User: The target is a DUF4625 domain-containing protein from Hymenobacter: MKRRILLSMGLSGLLSVSCQKEEESKEVFLRVKNTSSYQFDSVYVATPGGTHHYGSLRAGQNSAYSAFTEAYSYAYVRVVVNGQRLVWQPIDYVDPTPLQSGNYTYEVNVTDLATSQLSISLAKP

The starting design is a 92-residue minibinder: QGSREYLDVRFTSVQEFEDDGEKGYILKFYVYYDGRLRRVIKWLNDKEFRKLERKVGKEALKDGRPPRIYLEDDEIVEVIHDPEEARRHLLQ

Folding the sequences together gives this model.
Amino acid sequence: MKRRILLSMGLSGLLSVSCQKEEESKEVFLRVKNTSSYQFDSVYVATPGGTHHYGSLRAGQNSAYSAFTEAYSYAYVRVVVNGQRLVWQPIDYVDPTPLQSGNYTYEVNVTDLATSQLSISLAKP
Amino acid sequence: QGSREYLDVRFTSVQEFEDDGEKGYILKFYVYYDGRLRRVIKWLNDKEFRKLERKVGKEALKDGRPPRIYLEDDEIVEVIHDPEEARRHLLQ
Repeated sequence: MKRRILLSMGLSGLLSVSCQKEEESKEVFLRVKNTSSYQFDSVYVATPGGTHHYGSLRAGQNSAYSAFTEAYSYAYVRVVVNGQRLVWQPIDYVDPTPLQSGNYTYEVNVTDLATSQLSISLAKP
Repeated sequence: QGSREYLDVRFTSVQEFEDDGEKGYILKFYVYYDGRLRRVIKWLNDKEFRKLERKVGKEALKDGRPPRIYLEDDEIVEVIHDPEEARRHLLQ
């Protein structure tokens, strides 16, 4: 019952995470990897630290890196496959831990094209 | 029955972005939950954001007075802007 209240507000998955200090603004370099079998004709990412259009991305390819001032394990990601827009919109992130400065890859897959479903995971170097 | 679930919420930022004409929003807020003050980041599309804005009011979203949000079956059914009650939970 109590967890459903959090879900309606989008407060779900309350796994304990350590309190992480955000002591200073540090750049996070993000790229996208297309882990699907489809071509992404367009790729867009939005985080609290910026937005970027990565352009087209062939199946299995990595994009170039782009700088963000703040990012997390999840982000808003939109791709286009054969004229169809597929959007991954994060669920609520409770007690979020910002990524430390460095290079990271959002691995993006198309789990069901017919229903416009994406999956996203964060890969570390 | 008769017990209404609620959250005490303080919105701290609303960030708008635009994806080829489609608006999206990233909200940061605190919520008092499970005896603790928790930080939350929430992404909303335009329809979700407008629904939230209508229910909680524009002033609350601008880091104003923290609302108490009552829920029923995972829907917002009432919002109360009681500065005394909200202050006790969210001012530390």

How does it sit?

Advisor: The binder's first strand lies against target Tyr44, Pro48 and Tyr76, while its third runs along the target loop from Gln89 to Pro96, making backbone hydrogen bonds. Salt bridges accompany both stretches. All structures and binding effects here are computed, not measured.

User: Binder Phe17 packs against target Tyr44, Ala46 and Tyr76, Leu44 grazes target Gln89, and Asp74 contacts target Ser8. Would Phe17Tyr, Leu44Ser and Asp74Ser disrupt binding?

Advisor: No, predicted binding looks undisturbed. Tyr17 keeps the same partners, probably because it keeps the ring, while Ser74 lets go of the target. The starting design remains the incumbent, on which each candidate is built.

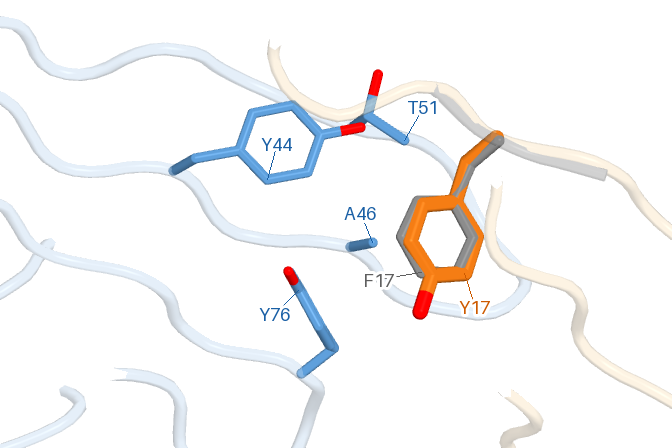
Phe17Tyr near target Tyr44 and Tyr76, with the old side chain gray, the new orange and target residues blue. Here and below, any dashes link polar atoms that lie close in one sampled model; only those that persist from model to model count as bonds in the text.

User: Binder Asp19 forms salt bridges with target Arg78 and Arg85 and hydrogen-bonds to target Tyr76. Does Asp19Leu, with Phe17Trp, strengthen binding?

Advisor: No, predicted binding stays about the same. In a shifted pose, Leu19 touches only target Tyr76, and Trp17 moves to target Pro48, Gly50 and Thr51. Binder Asp20 takes over the hydrogen bond to target Tyr76, which may compensate.

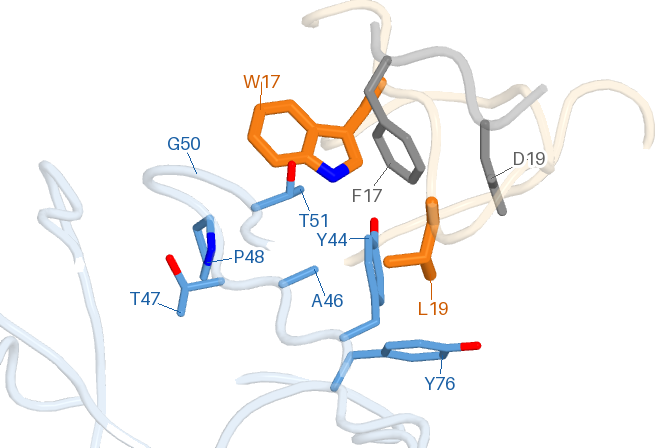
Asp19Leu and Phe17Trp near target Pro48, Thr51 and Tyr76, with the old binder overlaid on the new pose.

User: Binder Lys28 pairs with target Glu70, and Ile41 nestles among target Pro48, Tyr72 and Pro96. Does combining Asp19Tyr, Lys28Trp and Ile41Ala weaken or strengthen the association?

Advisor: It weakens it greatly in the prediction. The salt bridges from positions 19 and 28 disappear, and Ala41 makes no lasting contact. Lost charge pairing and lost packing could both contribute.

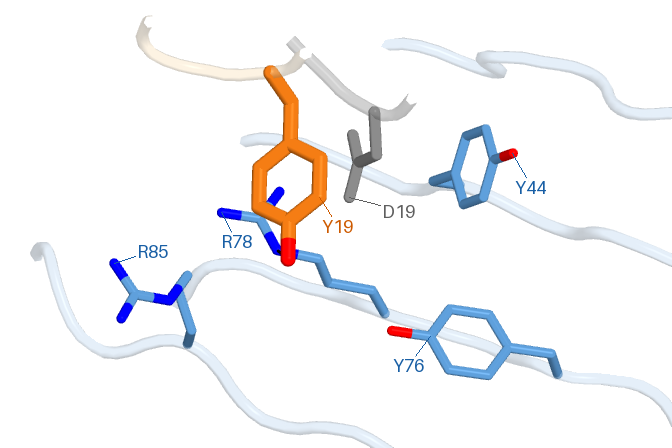
Asp19Tyr beside target Tyr76, Arg78 and Arg85.

User: Binder Glu5 only brushes target Ile5, as Leu44 does target Gln89. Would Glu5Val and Leu44Phe disrupt binding?

Advisor: Yes, predicted binding is weaker. Neither new side chain gains a contact, and the pose shifts, costing some packing against target Ile5 and Pro48. Why such marginal positions have this effect is unclear.

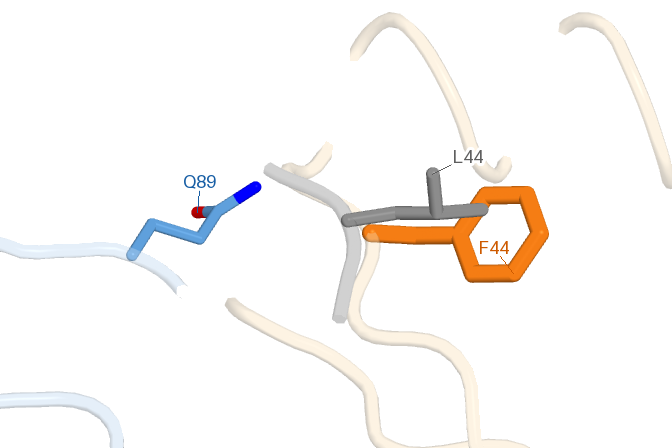
Leu44Phe beside target Gln89.

User: Binder Val40 skims target Tyr93 and Val94, and Phe17 lies against target Tyr44, Ala46 and Tyr76. Do Phe17Met and Val40Phe strengthen binding?

Advisor: No, predicted binding gets much weaker. Phe40 reaches target Val94, but Met17 retains only target Tyr76. A flexible chain may cover this tyrosine patch less well than a ring, though the added bulk at 40 could also be responsible.

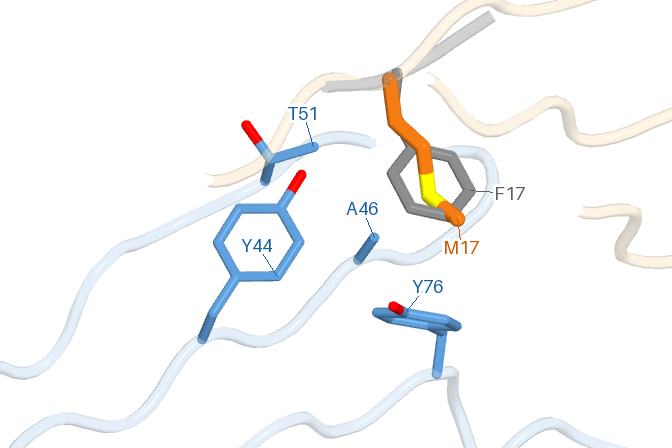
Phe17Met near target Tyr44, Ala46 and Tyr76.

User: Binder Asp34 and Val56 have no stable target contacts, and Leu44 has only its glancing one. Does the Asp34Gly, Leu44Val and Val56Ile candidate weaken or strengthen the association?

Advisor: It does neither, as modelled. Val44 still grazes target Gln89, and the other two stay off the interface. Binder Tyr33 picks up target Met9 without evident benefit.

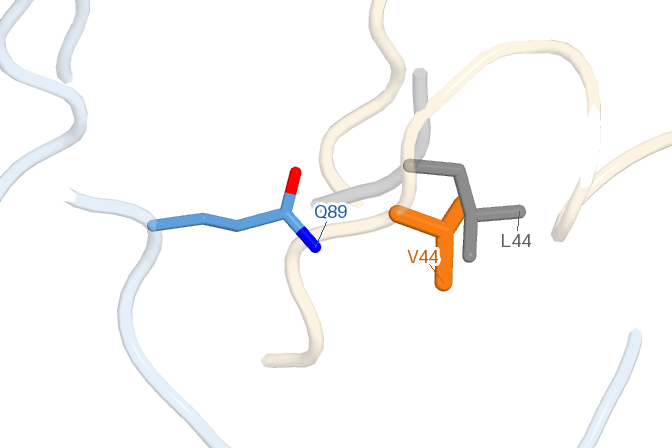
Leu44Val beside target Gln89.

User: Would Phe17Leu, at the tyrosine patch, and Ile41Val, among target Pro48, Tyr72 and Pro96, disrupt binding?

Advisor: Yes, binding is predicted to suffer. Leu17 touches only target Ala46. Val41 keeps its backbone hydrogen bond to target Tyr93 but packs against only target Pro96. Both smaller side chains seem to underfill their sites.

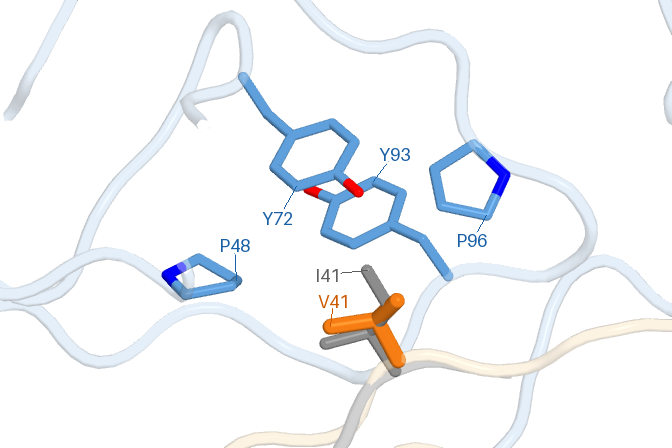
Ile41Val among target Pro48, Tyr72, Tyr93 and Pro96.

User: Binder Leu7 rests on target Ile5, and Tyr33 just reaches target Leu14. Do Leu7Lys and Tyr33Phe strengthen binding?

Advisor: No, computed binding is little changed. Both contacts vanish, while binder Tyr6 gains a hydrogen bond to target Asp92. These contacts near the target's N-terminus appear dispensable.

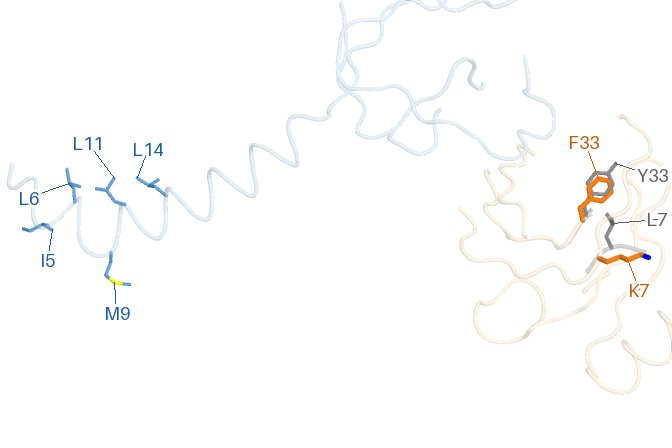
Leu7Lys and Tyr33Phe near target Ile5, Met9 and Leu14.

User: Binder Gln15 hydrogen-bonds to the backbone of target Thr47 and touches target Pro48. Does Gln15His, with Leu7His and Ile41Val, weaken or strengthen the association?

Advisor: It weakens the predicted association. His15 keeps the packing but loses the hydrogen bond, His7 is disengaged, and Val41 misses target Pro48. Hydrogen bonds to target Gln89 also go. Both Val41 candidates fare worse, suggesting that isoleucine's extra carbon matters, though neither isolates it.

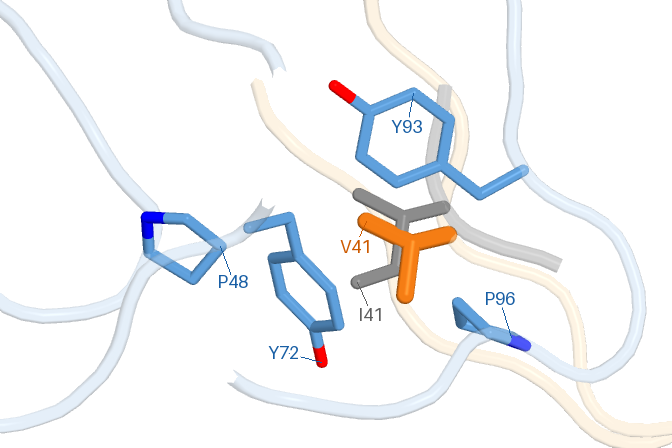
Ile41Val with target Pro48, Tyr72, Tyr93 and Pro96.

User: Binder Phe29 leans on target Leu11, and Asp19 pairs with the target arginines. Would Asp19Ile and Phe29Trp disrupt binding?

Advisor: Yes, modelled binding drops. Ile19 keeps only target Tyr76, and Trp29 finds no regular partner. The lost salt bridges may matter, but the Asp19Leu candidate tolerates that loss, so the accompanying edits probably count too.

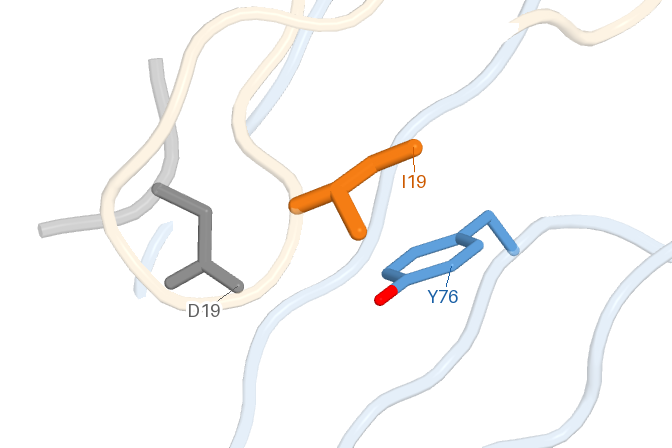
Asp19Ile beside target Tyr76, with the old binder overlaid on the new pose.

User: Binder Asp20, Lys28 and Lys42 form salt bridges with target Arg78, Glu70 and Asp92, respectively. Do Asp20Lys, Lys28Asp and Lys42Glu strengthen binding?

Advisor: No, predicted binding is far weaker, and there is no reliable pose from which to read contacts. Each reversal would bring like charges together, so repulsion is a plausible cause.

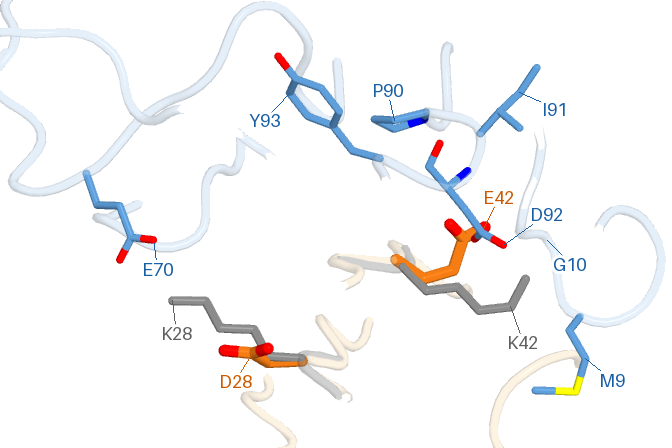
Lys42Glu and Lys28Asp near target Asp92 and Glu70, with the variant overlaid on the earlier pose.

User: Binder Ile26 covers target Thr47 and Pro48, Arg38 pairs with target Asp95, and Ile69 brushes target Met9. Does combining Ile26Asp, Arg38Glu and Ile69Thr weaken or strengthen the association?

Advisor: It sharply weakens the computed association, leaving the binder's placement uncertain. In the old pose, Asp26 would press a charge against the target's proline, and Glu38 would face another acid. Thr69 might also unsettle the binder's fold.

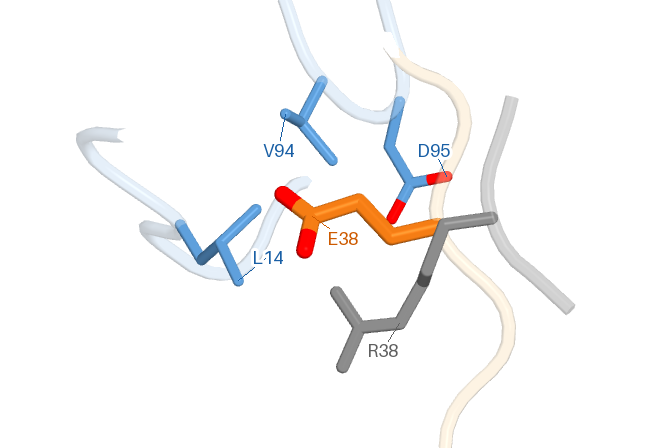
Arg38Glu near target Val94 and Asp95, with the variant overlaid on the earlier pose.

User: Binder Gly24 has no consistent contact, while Trp43 lies against target Pro48, Gln89 and Pro90. Would Gly24Trp and Trp43Phe disrupt binding?

Advisor: No, they enhance predicted binding, and this candidate becomes the incumbent. Trp24 packs against target Tyr76, Val87 and Gln89, hydrogen-bonding to the tyrosine. Phe43 meets target Thr47, Tyr76, Pro90 and Tyr93 and preserves the backbone bond to target Gln89. Tryptophan probably covers surface that glycine leaves bare, while the smaller ring at 43 may settle better. Their contributions cannot be separated.

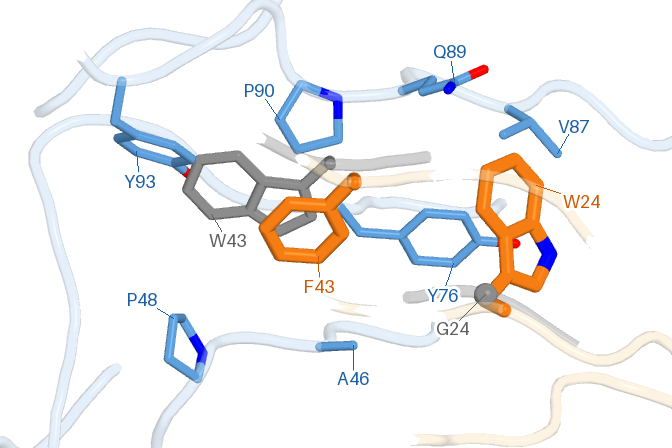
Trp43Phe and Gly24Trp near target Tyr76, Val87, Gln89 and Pro90.

User: In this incumbent, binder Asp20 pairs with target Arg78 and Arg85, Lys28 with target Glu70, and Lys42 with target Asp92. Do Asp20Gln, Lys28His and Lys42Leu strengthen binding?

Advisor: No, binding is expected to be much weaker. All three still touch the target, and Gln20 hydrogen-bonds to target Arg85, but their salt bridges are gone. Hydrogen bonds to target Tyr44 and Tyr76 also break. This suggests that the charges supply useful attraction, since removing them hurts even without reversal.

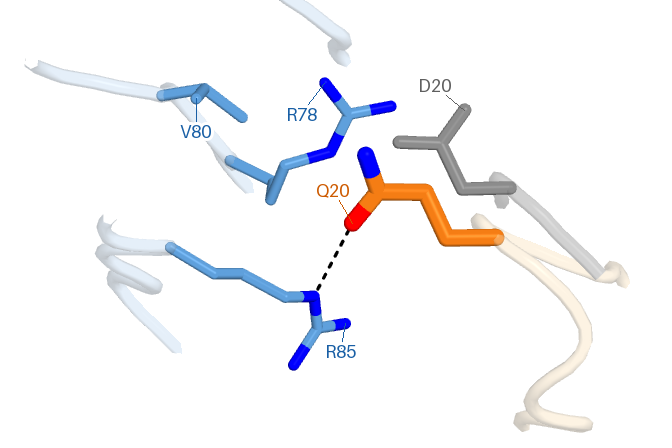
Asp20Gln beside target Arg78, Val80 and Arg85.

User: Binder Asn45 lightly touches target Gln89, while Pro67 and His81 have no settled target partners. Does the Asn45Pro, Pro67Leu and His81Phe candidate weaken or strengthen the association?

Advisor: It strengthens the predicted association, so these edits join the incumbent. The new residues add no contacts. Binder Phe43 gains target Pro48, but other contacts lapse, including that of Trp24 with target Val87. The interface offers no clear explanation, though an effect on the binder's own shape is possible.

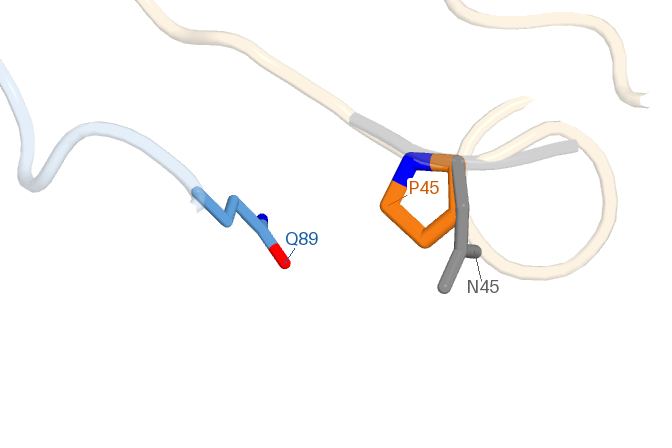
Asn45Pro beside target Gln89.

User: Binder Gln15 now hydrogen-bonds to the backbone of target Pro48, and Phe43 contacts target Thr47, Pro48, Tyr76, Pro90 and Tyr93. Would Gln15Val and Phe43Val disrupt binding?

Advisor: Yes, predicted binding is badly disrupted. Val15 cannot make the side-chain hydrogen bond, and Val43 keeps its backbone bond but packs against only target Pro90. Valine is probably too short to fill the ring's place, although either edit could contribute.

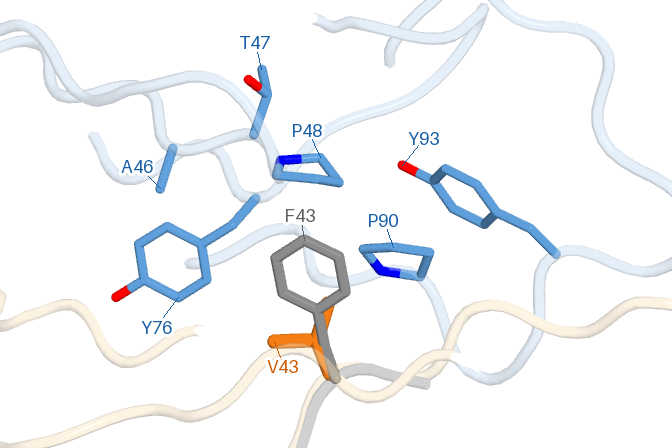
Phe43Val among target Thr47, Pro48, Tyr76, Pro90 and Tyr93.

User: Which design comes out best?

Advisor: The incumbent carrying Gly24Trp, Trp43Phe, Asn45Pro, Pro67Leu and His81Phe, which is predicted to bind far better than the start, with a confidently modelled interface.

Its sequence is: QGSREYLDVRFTSVQEFEDDGEKWYILKFYVYYDGRLRRVIKFLPDKEFRKLERKVGKEALKDGRPLRIYLEDDEIVEVIFDPEEARRHLLQ

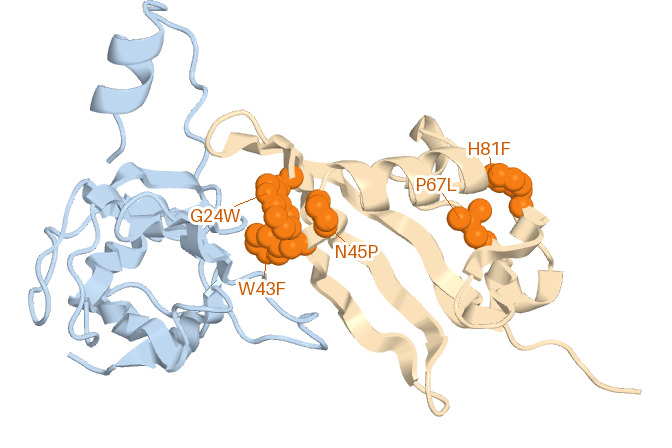
The final complex, with the target pale blue, the binder pale orange and side chains that differ from the start as orange spheres.

User: What does this target want from a binder?

Advisor: The predictions favor aromatic side chains at binder positions 17, 24 and 43, gathered around target Tyr76. Hydrophobic Ile26 and Ile41 cover target Pro48, and polar Gln15 bonds to its backbone. The binder's own backbone at 39, 41 and 43 fastens to the target loop at Asp95, Tyr93 and Gln89.

They also favor complementary charges: acids at binder 19, 20 and 22 facing the target's Arg78 and Arg85 patch, and bases at 28, 38 and 42 facing target Glu70, Asp95 and Asp92, respectively.

Because the edits come in groups, rules for single positions are inferences. With that caution, the predictions argue against reversing or neutralizing several of those charges, putting an acid at 26, replacing the ring at 17 with an aliphatic chain, or shrinking 41 or 43 to a small aliphatic residue.